# A nanobody against a cyanobacterial HicB-like protein

Our target was a HicB-like antitoxin domain-containing protein from Cyanophyceae. The site spanned several strands, neighbouring loops and a helical surface mixing acidic and hydrophobic side chains.

Target sequence: MVWVYQGAIGLSQPNMGSVQSHHELMKTFTAIVERDSETHLYVGYVPGFPGAHSQGETLDELQENLREVIEMLLEDEEVLFETEFIGTQQIVVQ

Starting nanobody: QVQLQESGGGLVQAGGSLRLSCAASGSISSLSTMGWYRQAPGKQRELLASILASNFKYYADSVKDRFTISRDNAKNTVYLQINSLKPEDTAVYYCNSMQFDGSKKLSSYWGQGTQVTVSS

The predicted pose of the binder on its target:
């Protein structure tokens, strides 16, 4: 099962140019969260964002670690996203 | 402190393969993220692959059908198998370790790099 953290409306896209304009604006990213069946570690990654992945022994630890990684990546002058995250859909099967 | 030592680079003909190794020593966290990067002259360093302790693996789109990352935790060593090499893969290849110390501060450690040269 894939966990999806939703902290923002799915229409928002990561954009380095939009981080700056208002001090009360938050830049948010949606991470897919999974738990590795062998190590039991939580793993999170932001789809399409190269290097935006991390892990933790708890969900809180994962969130803190992923935040640090993303902040480091956003310090780069040029971040090239590979894909655009649109959202999640439930697929019902019989 | 973490020390990283790459090996396995060299000169290879187009279409060939190499296996790069990165031996890590020092204060290695059980939650370290290991990665391989490369930098050609005049270009930005680019992330190629990462592997987490949880065995999650990331590959850049440009290499995901040709490169394979793996980790041997008993040896504190990470490998990058690089197949079907092309002249444009010529670069210095770097190993990286990212880990959190006791203050939850992200620390990044780099090896000195190993040259890969692909002749046509």
């Amino acid at each position: 099962m894939v966990w999806v953290y939703q902290g923002a409306i799915g229409l928002s896209q990561p954009n380095m140019g939009s981080v700056q304009s208002h001090h009360e604006l938050m830049k948010t990213f949606t991470a897919i969260v999974e738990r590795d069946s062998e190590t039991h570690l939580y793993v999170g990654y932001v789809p399409g964002f190269p290097g935006a992945h991390s892990q933790g022994e708890t969900l809180d630890e994962l969130q803190e670690n992923l935040r640090e990684v993303i902040e480091m990546l956003l310090e780069d002058e040029e971040v090239l996203f590979e894909t655009e995250f649109i959202g999640t859909q439930q697929i019902v099967v019989q | 402190q973490v020390q990283l030592q790459e090996s396995g680079g060299g000169l290879v003909q187009a279409g060939g393969s190499l296996r790069l190794s990165c031996a890590a020593s020092g204060s290695i966290s059980s939650l370290s993220t290991m990665g391989w990067y490369r930098q050609a002259p005049g270009k930005q360093r680019e992330l190629l692959a990462s592997i987490l302790a949880s065995n999650f693996k990331y590959y850049a789109d440009s290499v995901k059908d040709r490169f394979t990352i793996s980790r041997d935790n008993a040896k504190n060593t990470v490998y990058l198998q690089i197949n079907s090499l092309k002249p444009e893969d010529t670069a210095v290849y770097y190993c990286n370790s990212m880990q959190f110390d006791g203050s939850k501060k992200l620390s990044s450690y780099w090896g000195q790099g190993t040259q890969v040269t692909v002749s046509s």

Numbering runs sequentially along each chain, without an antibody scheme. Every structure and outcome here was computed, and none was confirmed by experiment. Each trial was compared with the parent sequence, the best design up to then.

## L52F + A53Y

We begin in the binder's CDR2, where Leu52 lay against target His53, Ser54 and Gln55, and Ala53 made a backbone hydrogen bond to Gln55. With L52F + A53Y, the parent sequence was predicted to remain by far the better binder. No reliable pose emerged; perhaps the rings crowded the target strand.

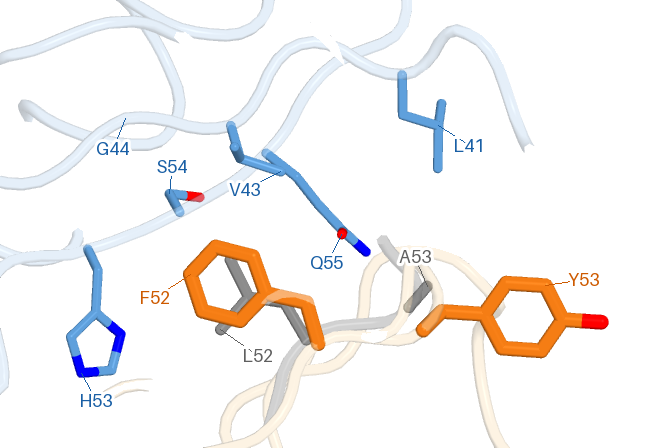
L52F + A53Y near target His53, Ser54 and Gln55, with old side chains gray, new ones orange and target residues blue. Dashes in these pictures mark polar contacts in a single prediction; the discussion ignores those that don't recur across predictions.

## F56H + S108R

Binder Phe56 touched target Val43, Tyr45 and His53, while Ser108, in CDR3, had no steady partner. Predicted affinity after F56H + S108R stood above the parent's, and both were kept. His56 retained those contacts and hydrogen-bonded to His53; Arg108 met target Met72 and formed a salt bridge with Asp76. Either new polar pairing could have helped.

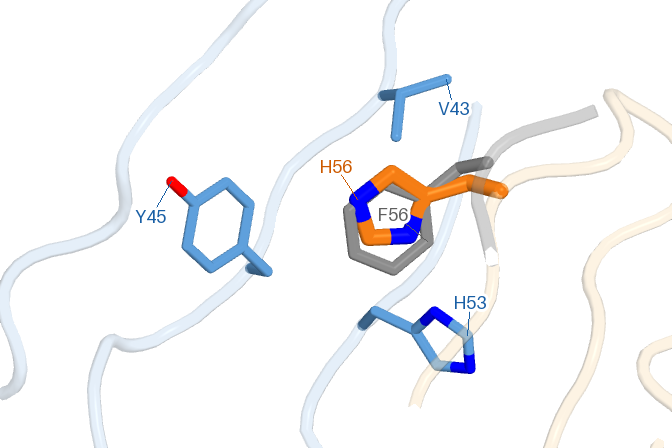
F56H beside target Val43, Tyr45 and His53.

## L31W + S54G

Leu31, in the binder's CDR1, touched target Leu41 and Gln55, and both it and binder Ser54 hydrogen-bonded to Gln55. Following L31W + S54G, modelled affinity turned out about unchanged, so the parent stayed. Trp31 reached additionally to target Gly56, Glu57 and Glu61, but each position lost a hydrogen bond, possibly cancelling the gain.

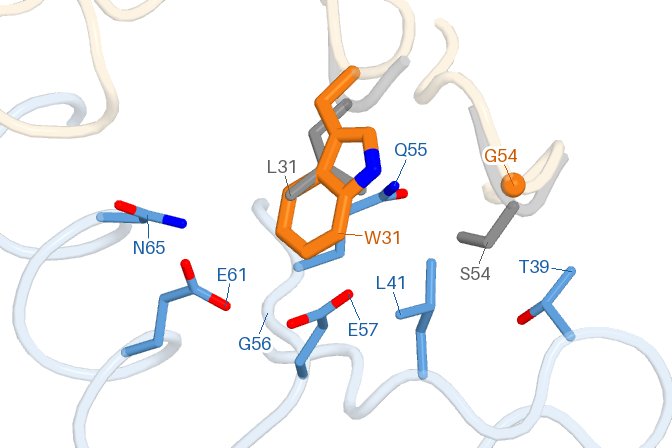
L31W + S54G near target Leu41, Gln55 and Glu57.

## S50H + L52Q

Consider S50H + L52Q. Binder Ser50 hydrogen-bonded to target His53, which Leu52 also touched. Predicted affinity was sharply lowered. The nanobody docked differently, with His50 bonding to target Gln55 and Gln52 to target Ser54 and Asn65. These bonds apparently could not replace the original fit.

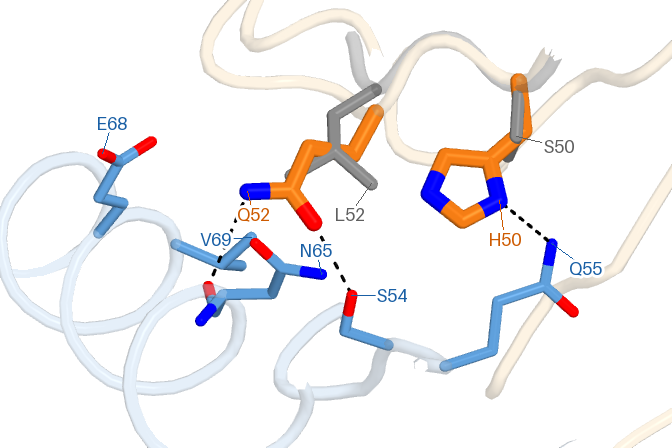
S50H + L52Q near target Ser54, Gln55 and Asn65, with the earlier binder superimposed.

## S32N + M98F

Binder Ser32 grazed target Gln55, and Met98, in CDR3, rested on target Met72. With S32N + M98F, the parent sequence was outperformed in the prediction and replaced. Asn32 remained peripheral, while Phe98 added target Leu73, plausibly covering the hydrophobic patch better. Binder Tyr37 and Arg108 also engaged target Glu77, so the credit is uncertain.

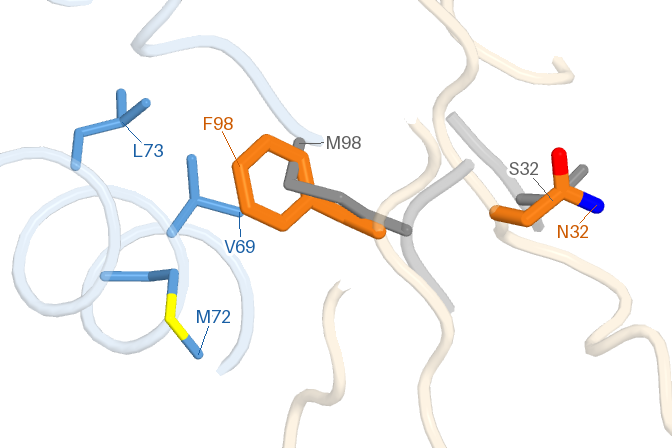
S32N + M98F, with target Val69, Met72 and Leu73.

## L31I + A53T

Binder Leu31 still touched target Leu41 and Gln55, while Ala53 now only brushed Gln55. Computed affinity after L31I + A53T stood roughly level with the parent's, and neither was kept. Thr53 bonded to Gln55 through backbone and side chain, but Ile31, though reaching target Glu57, lost its backbone bond, perhaps an even trade.

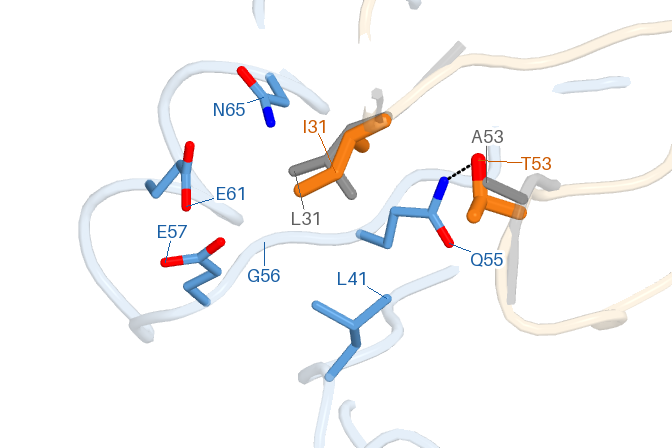
L31I + A53T near target Leu41, Gln55 and Glu57.

## S50F + K57V

Binder Ser50 held its hydrogen bond to target His53, which Lys57 hardly reached. Following S50F + K57V, predicted affinity turned out far lower. Phe50 touched target Gly51 and His53 without that bond, and Val57 found no steady partner. Binder His56 also lost its bond to His53, suggesting the ring disturbed its neighbours.

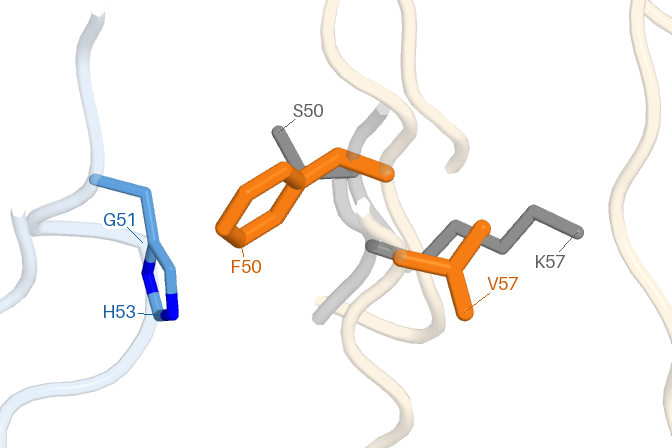
S50F + K57V beside target Gly51 and His53.

## F100R + R108Q

Now take F100R + R108Q. Binder Phe100 lay on target Asn65, and Arg108 paired with target Asp76 and Glu77. Modelled affinity was lowered. Arg100 bonded to Asn65 and formed a salt bridge with target Glu68, but Gln108 kept only the Met72 contact. Charge seemed more useful at position 108.

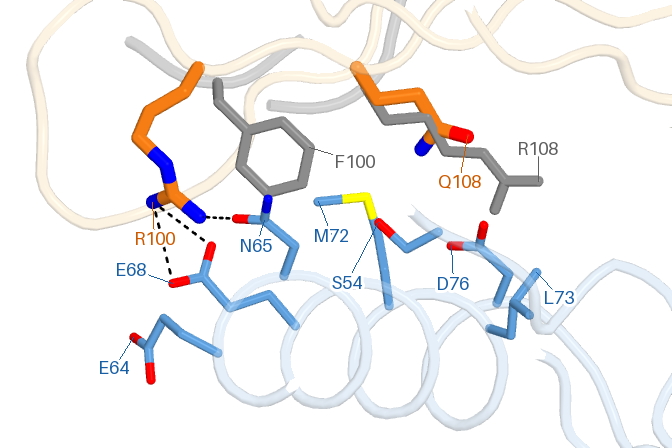
F100R + R108Q near target Asn65, Glu68, Met72 and Asp76.

## S50Y + A53L

Binder Ser50 bonded to target His53, and Ala53 skimmed target Gln55. With S50Y + A53L, the parent sequence was expected to bind much more strongly than the variant. Leu53 gained a backbone bond to Gln55, but Tyr50 merely leaned on His53. Its hydroxyl, on a much longer side chain, apparently could not stand in for serine's.

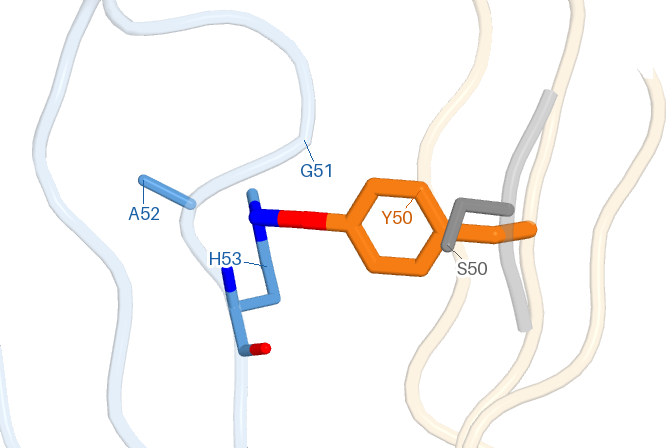
S50Y beside target Gly51, Ala52 and His53.

## S54H + F100N

Binder Ser54 bonded to target Gln55 through backbone and side chain, and Phe100 touched target Asn65. Predicted affinity after S54H + F100N stood below the parent's. His54 exchanged those bonds for contacts with target Thr39 and Leu41, while Asn100 scarcely reached Asn65. Either loss might have mattered.

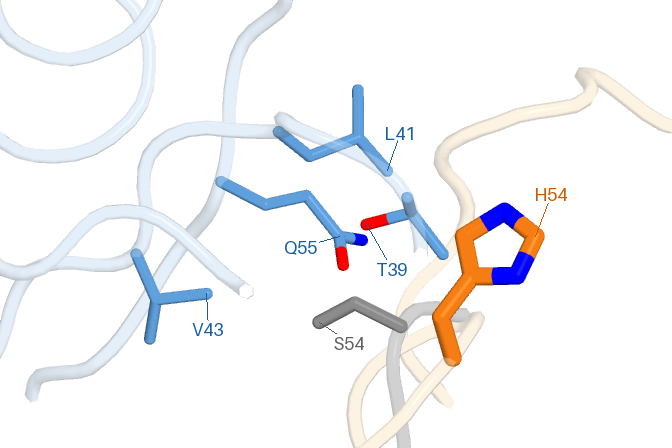
S54H near target Thr39, Leu41 and Gln55.

## S50D + Y58I

Binder Ser50 bonded to target His53; Tyr58 covered target Pro50 and Gly51 and hydrogen-bonded to Glu82. Following S50D + Y58I, computed affinity turned out much lower. Asp50 preserved the bond, but Ile58 touched only His53. Losing tyrosine's contacts, or placing a charge in the interface, may have been costly.

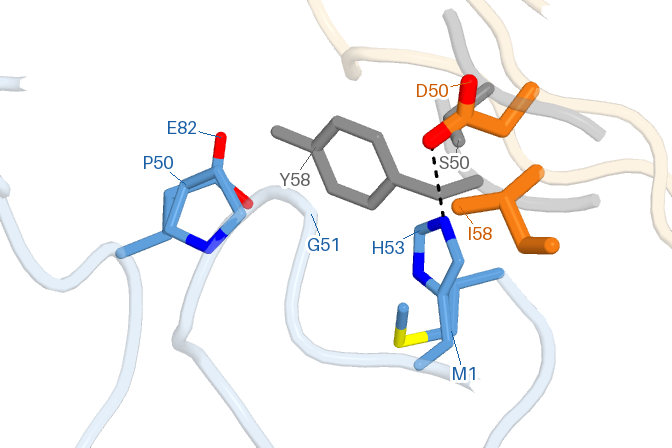
S50D + Y58I near target Pro50, His53 and Glu82.

## L52G + L106Y

Consider L52G + L106Y. Binder Leu52 sat on the target strand around Ser54, and Leu106, in CDR3, on the helix at Glu68, Val69 and Met72. Predicted affinity was greatly lowered. Without a dependable pose, we can only suspect that glycine left a gap or tyrosine fitted poorly.

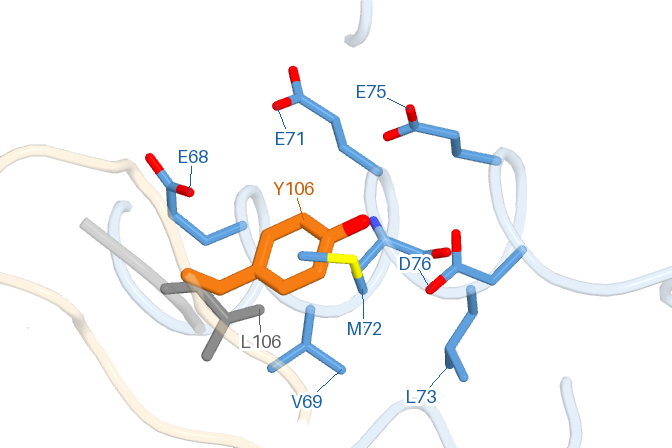
L106Y overlaid on the parent's pose, near target Glu68, Val69 and Met72.

## L31A + Y58G

Binder Leu31 contacted target Leu41 and Gln55, and Tyr58 contacted target Pro50, Gly51 and Glu82. With L31A + Y58G, the parent sequence remained the better predicted binder. Both smaller residues made only glancing contact, so lost packing and hydrogen bonds were the likely cause.

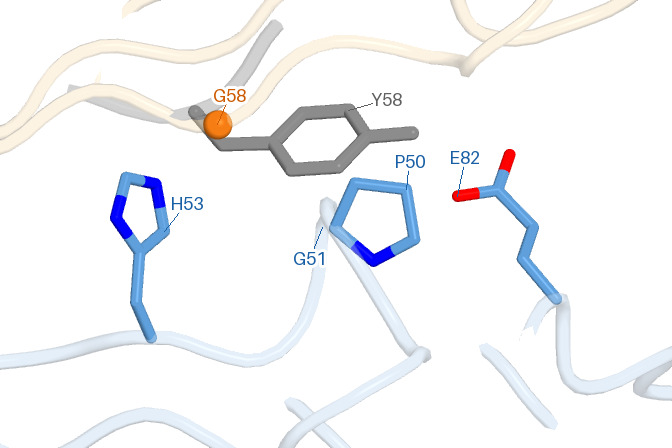
Y58G near target Pro50, Gly51 and Glu82.

## H56Y + Y58H

Binder His56 and Tyr58 hydrogen-bonded to target His53 and Glu82, respectively. Modelled affinity after the swap H56Y + Y58H stood below the parent's. Tyr56 preserved the packing and His58 touched His53, but both bonds disappeared. Each ring's polar atoms apparently suited its original place.

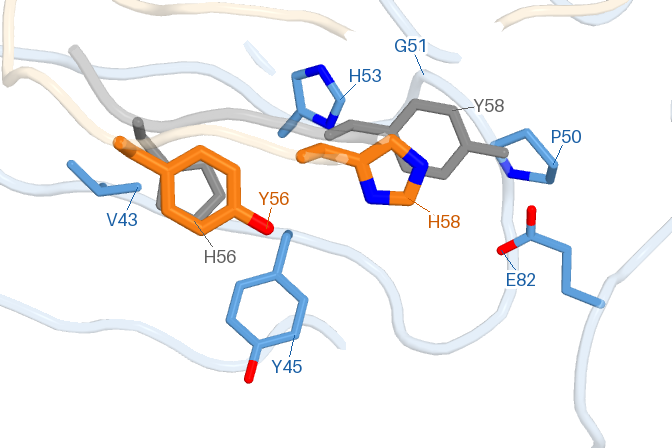
H56Y + Y58H near target Tyr45, His53 and Glu82.

## L31Y + L106Y

Binder Leu31 lay on target Leu41 and Gln55, and Leu106 on target Glu68, Val69 and Met72. Following L31Y + L106Y, predicted affinity turned out far lower. Tyr31 shifted to target Glu57; Tyr106 kept its helix contacts and bonded to target Ser54. Binder Tyr37 and Arg108 lost target Glu77, perhaps because the added bulk displaced them.

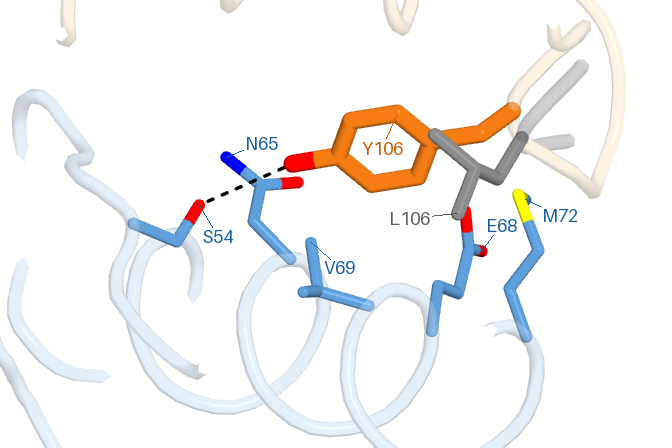
L106Y near target Ser54, Glu68, Val69 and Met72.

## A53T + S54T

Take A53T + S54T. Binder Ala53 grazed target Gln55, to which Ser54 hydrogen-bonded. Predicted affinity was raised, and this became the parent sequence. Both threonines bonded to Gln55 through backbone and side chain, and Thr54 also packed against target Leu41 and Val43. Since L31I + A53T had been neutral, Thr54's extra methyl group plausibly helped, though it was never tested alone.

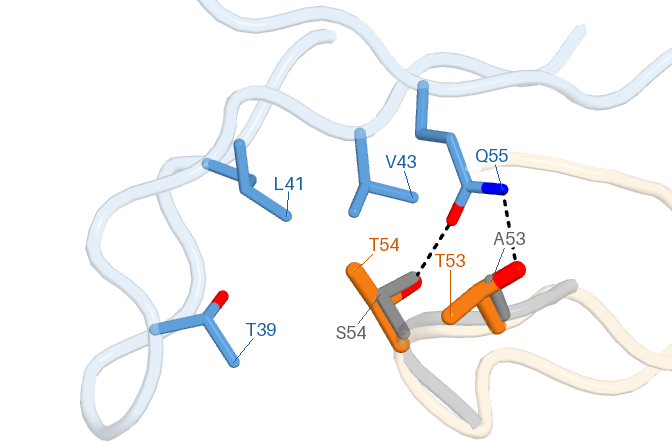
A53T + S54T beside target Leu41, Val43 and Gln55.

## L52S + T54Y

Binder Leu52 covered target His53, Ser54 and Gln55, and Thr54 touched target Leu41, Val43 and Gln55. With L52S + T54Y, the parent sequence was predicted to be much the better binder. No trustworthy pose appeared; serine may have offered too little surface, or tyrosine too much bulk.

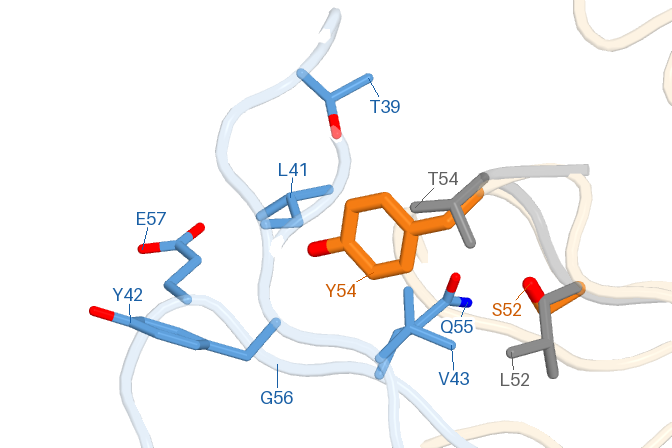
L52S + T54Y overlaid on the parent's pose, near target Leu41, Val43 and Gln55.

## The resulting design

The best design carried S32N + A53T + S54T + F56H + M98F + S108R. It was predicted to bind far better than the starting nanobody, with a confidently modelled interface.

Final sequence: QVQLQESGGGLVQAGGSLRLSCAASGSISSLNTMGWYRQAPGKQRELLASILTTNHKYYADSVKDRFTISRDNAKNTVYLQINSLKPEDTAVYYCNSFQFDGSKKLSRYWGQGTQVTVSS

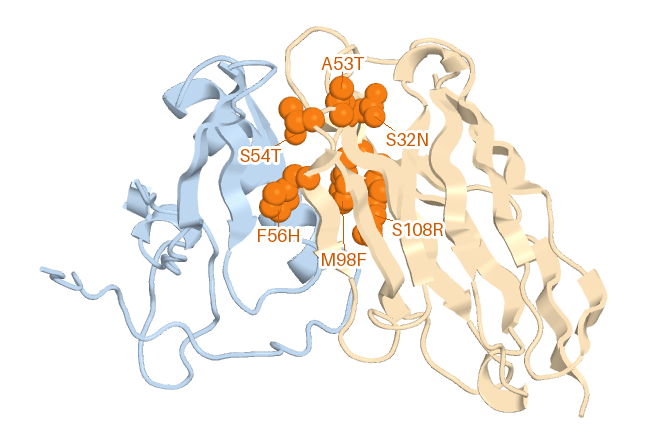
The final complex, with the target pale blue, the binder pale orange and substituted side chains as orange spheres.

So what does this target want? Substitutions came in pairs, so individual preferences remain inferences. Along the target's His53 to Gln55 strand, the predictions favored a close-fitting CDR2: small, neutral Ser50, hydrophobic Leu52, threonines at 53 and 54 bonding to Gln55, and His56 bonding to His53. Binder Tyr58 supplied a ring for target Pro50 and a hydroxyl for Glu82, while position 31 tolerated leucine, isoleucine or tryptophan.

On the helical side, the predictions favored hydrophobic CDR3 residues, with Phe98 on target Met72 and Leu73, Phe100 on Asn65 and Leu106 on Val69, plus a positive Arg108 facing target Asp76 and Glu77.

They argued most strongly against replacing binder Ser50 or Leu52, or putting tyrosine at 106, since every such variant fared far worse. They also disfavored rings at binder position 54, bulky residues at 53, and giving up Tyr58, Phe100 or Arg108.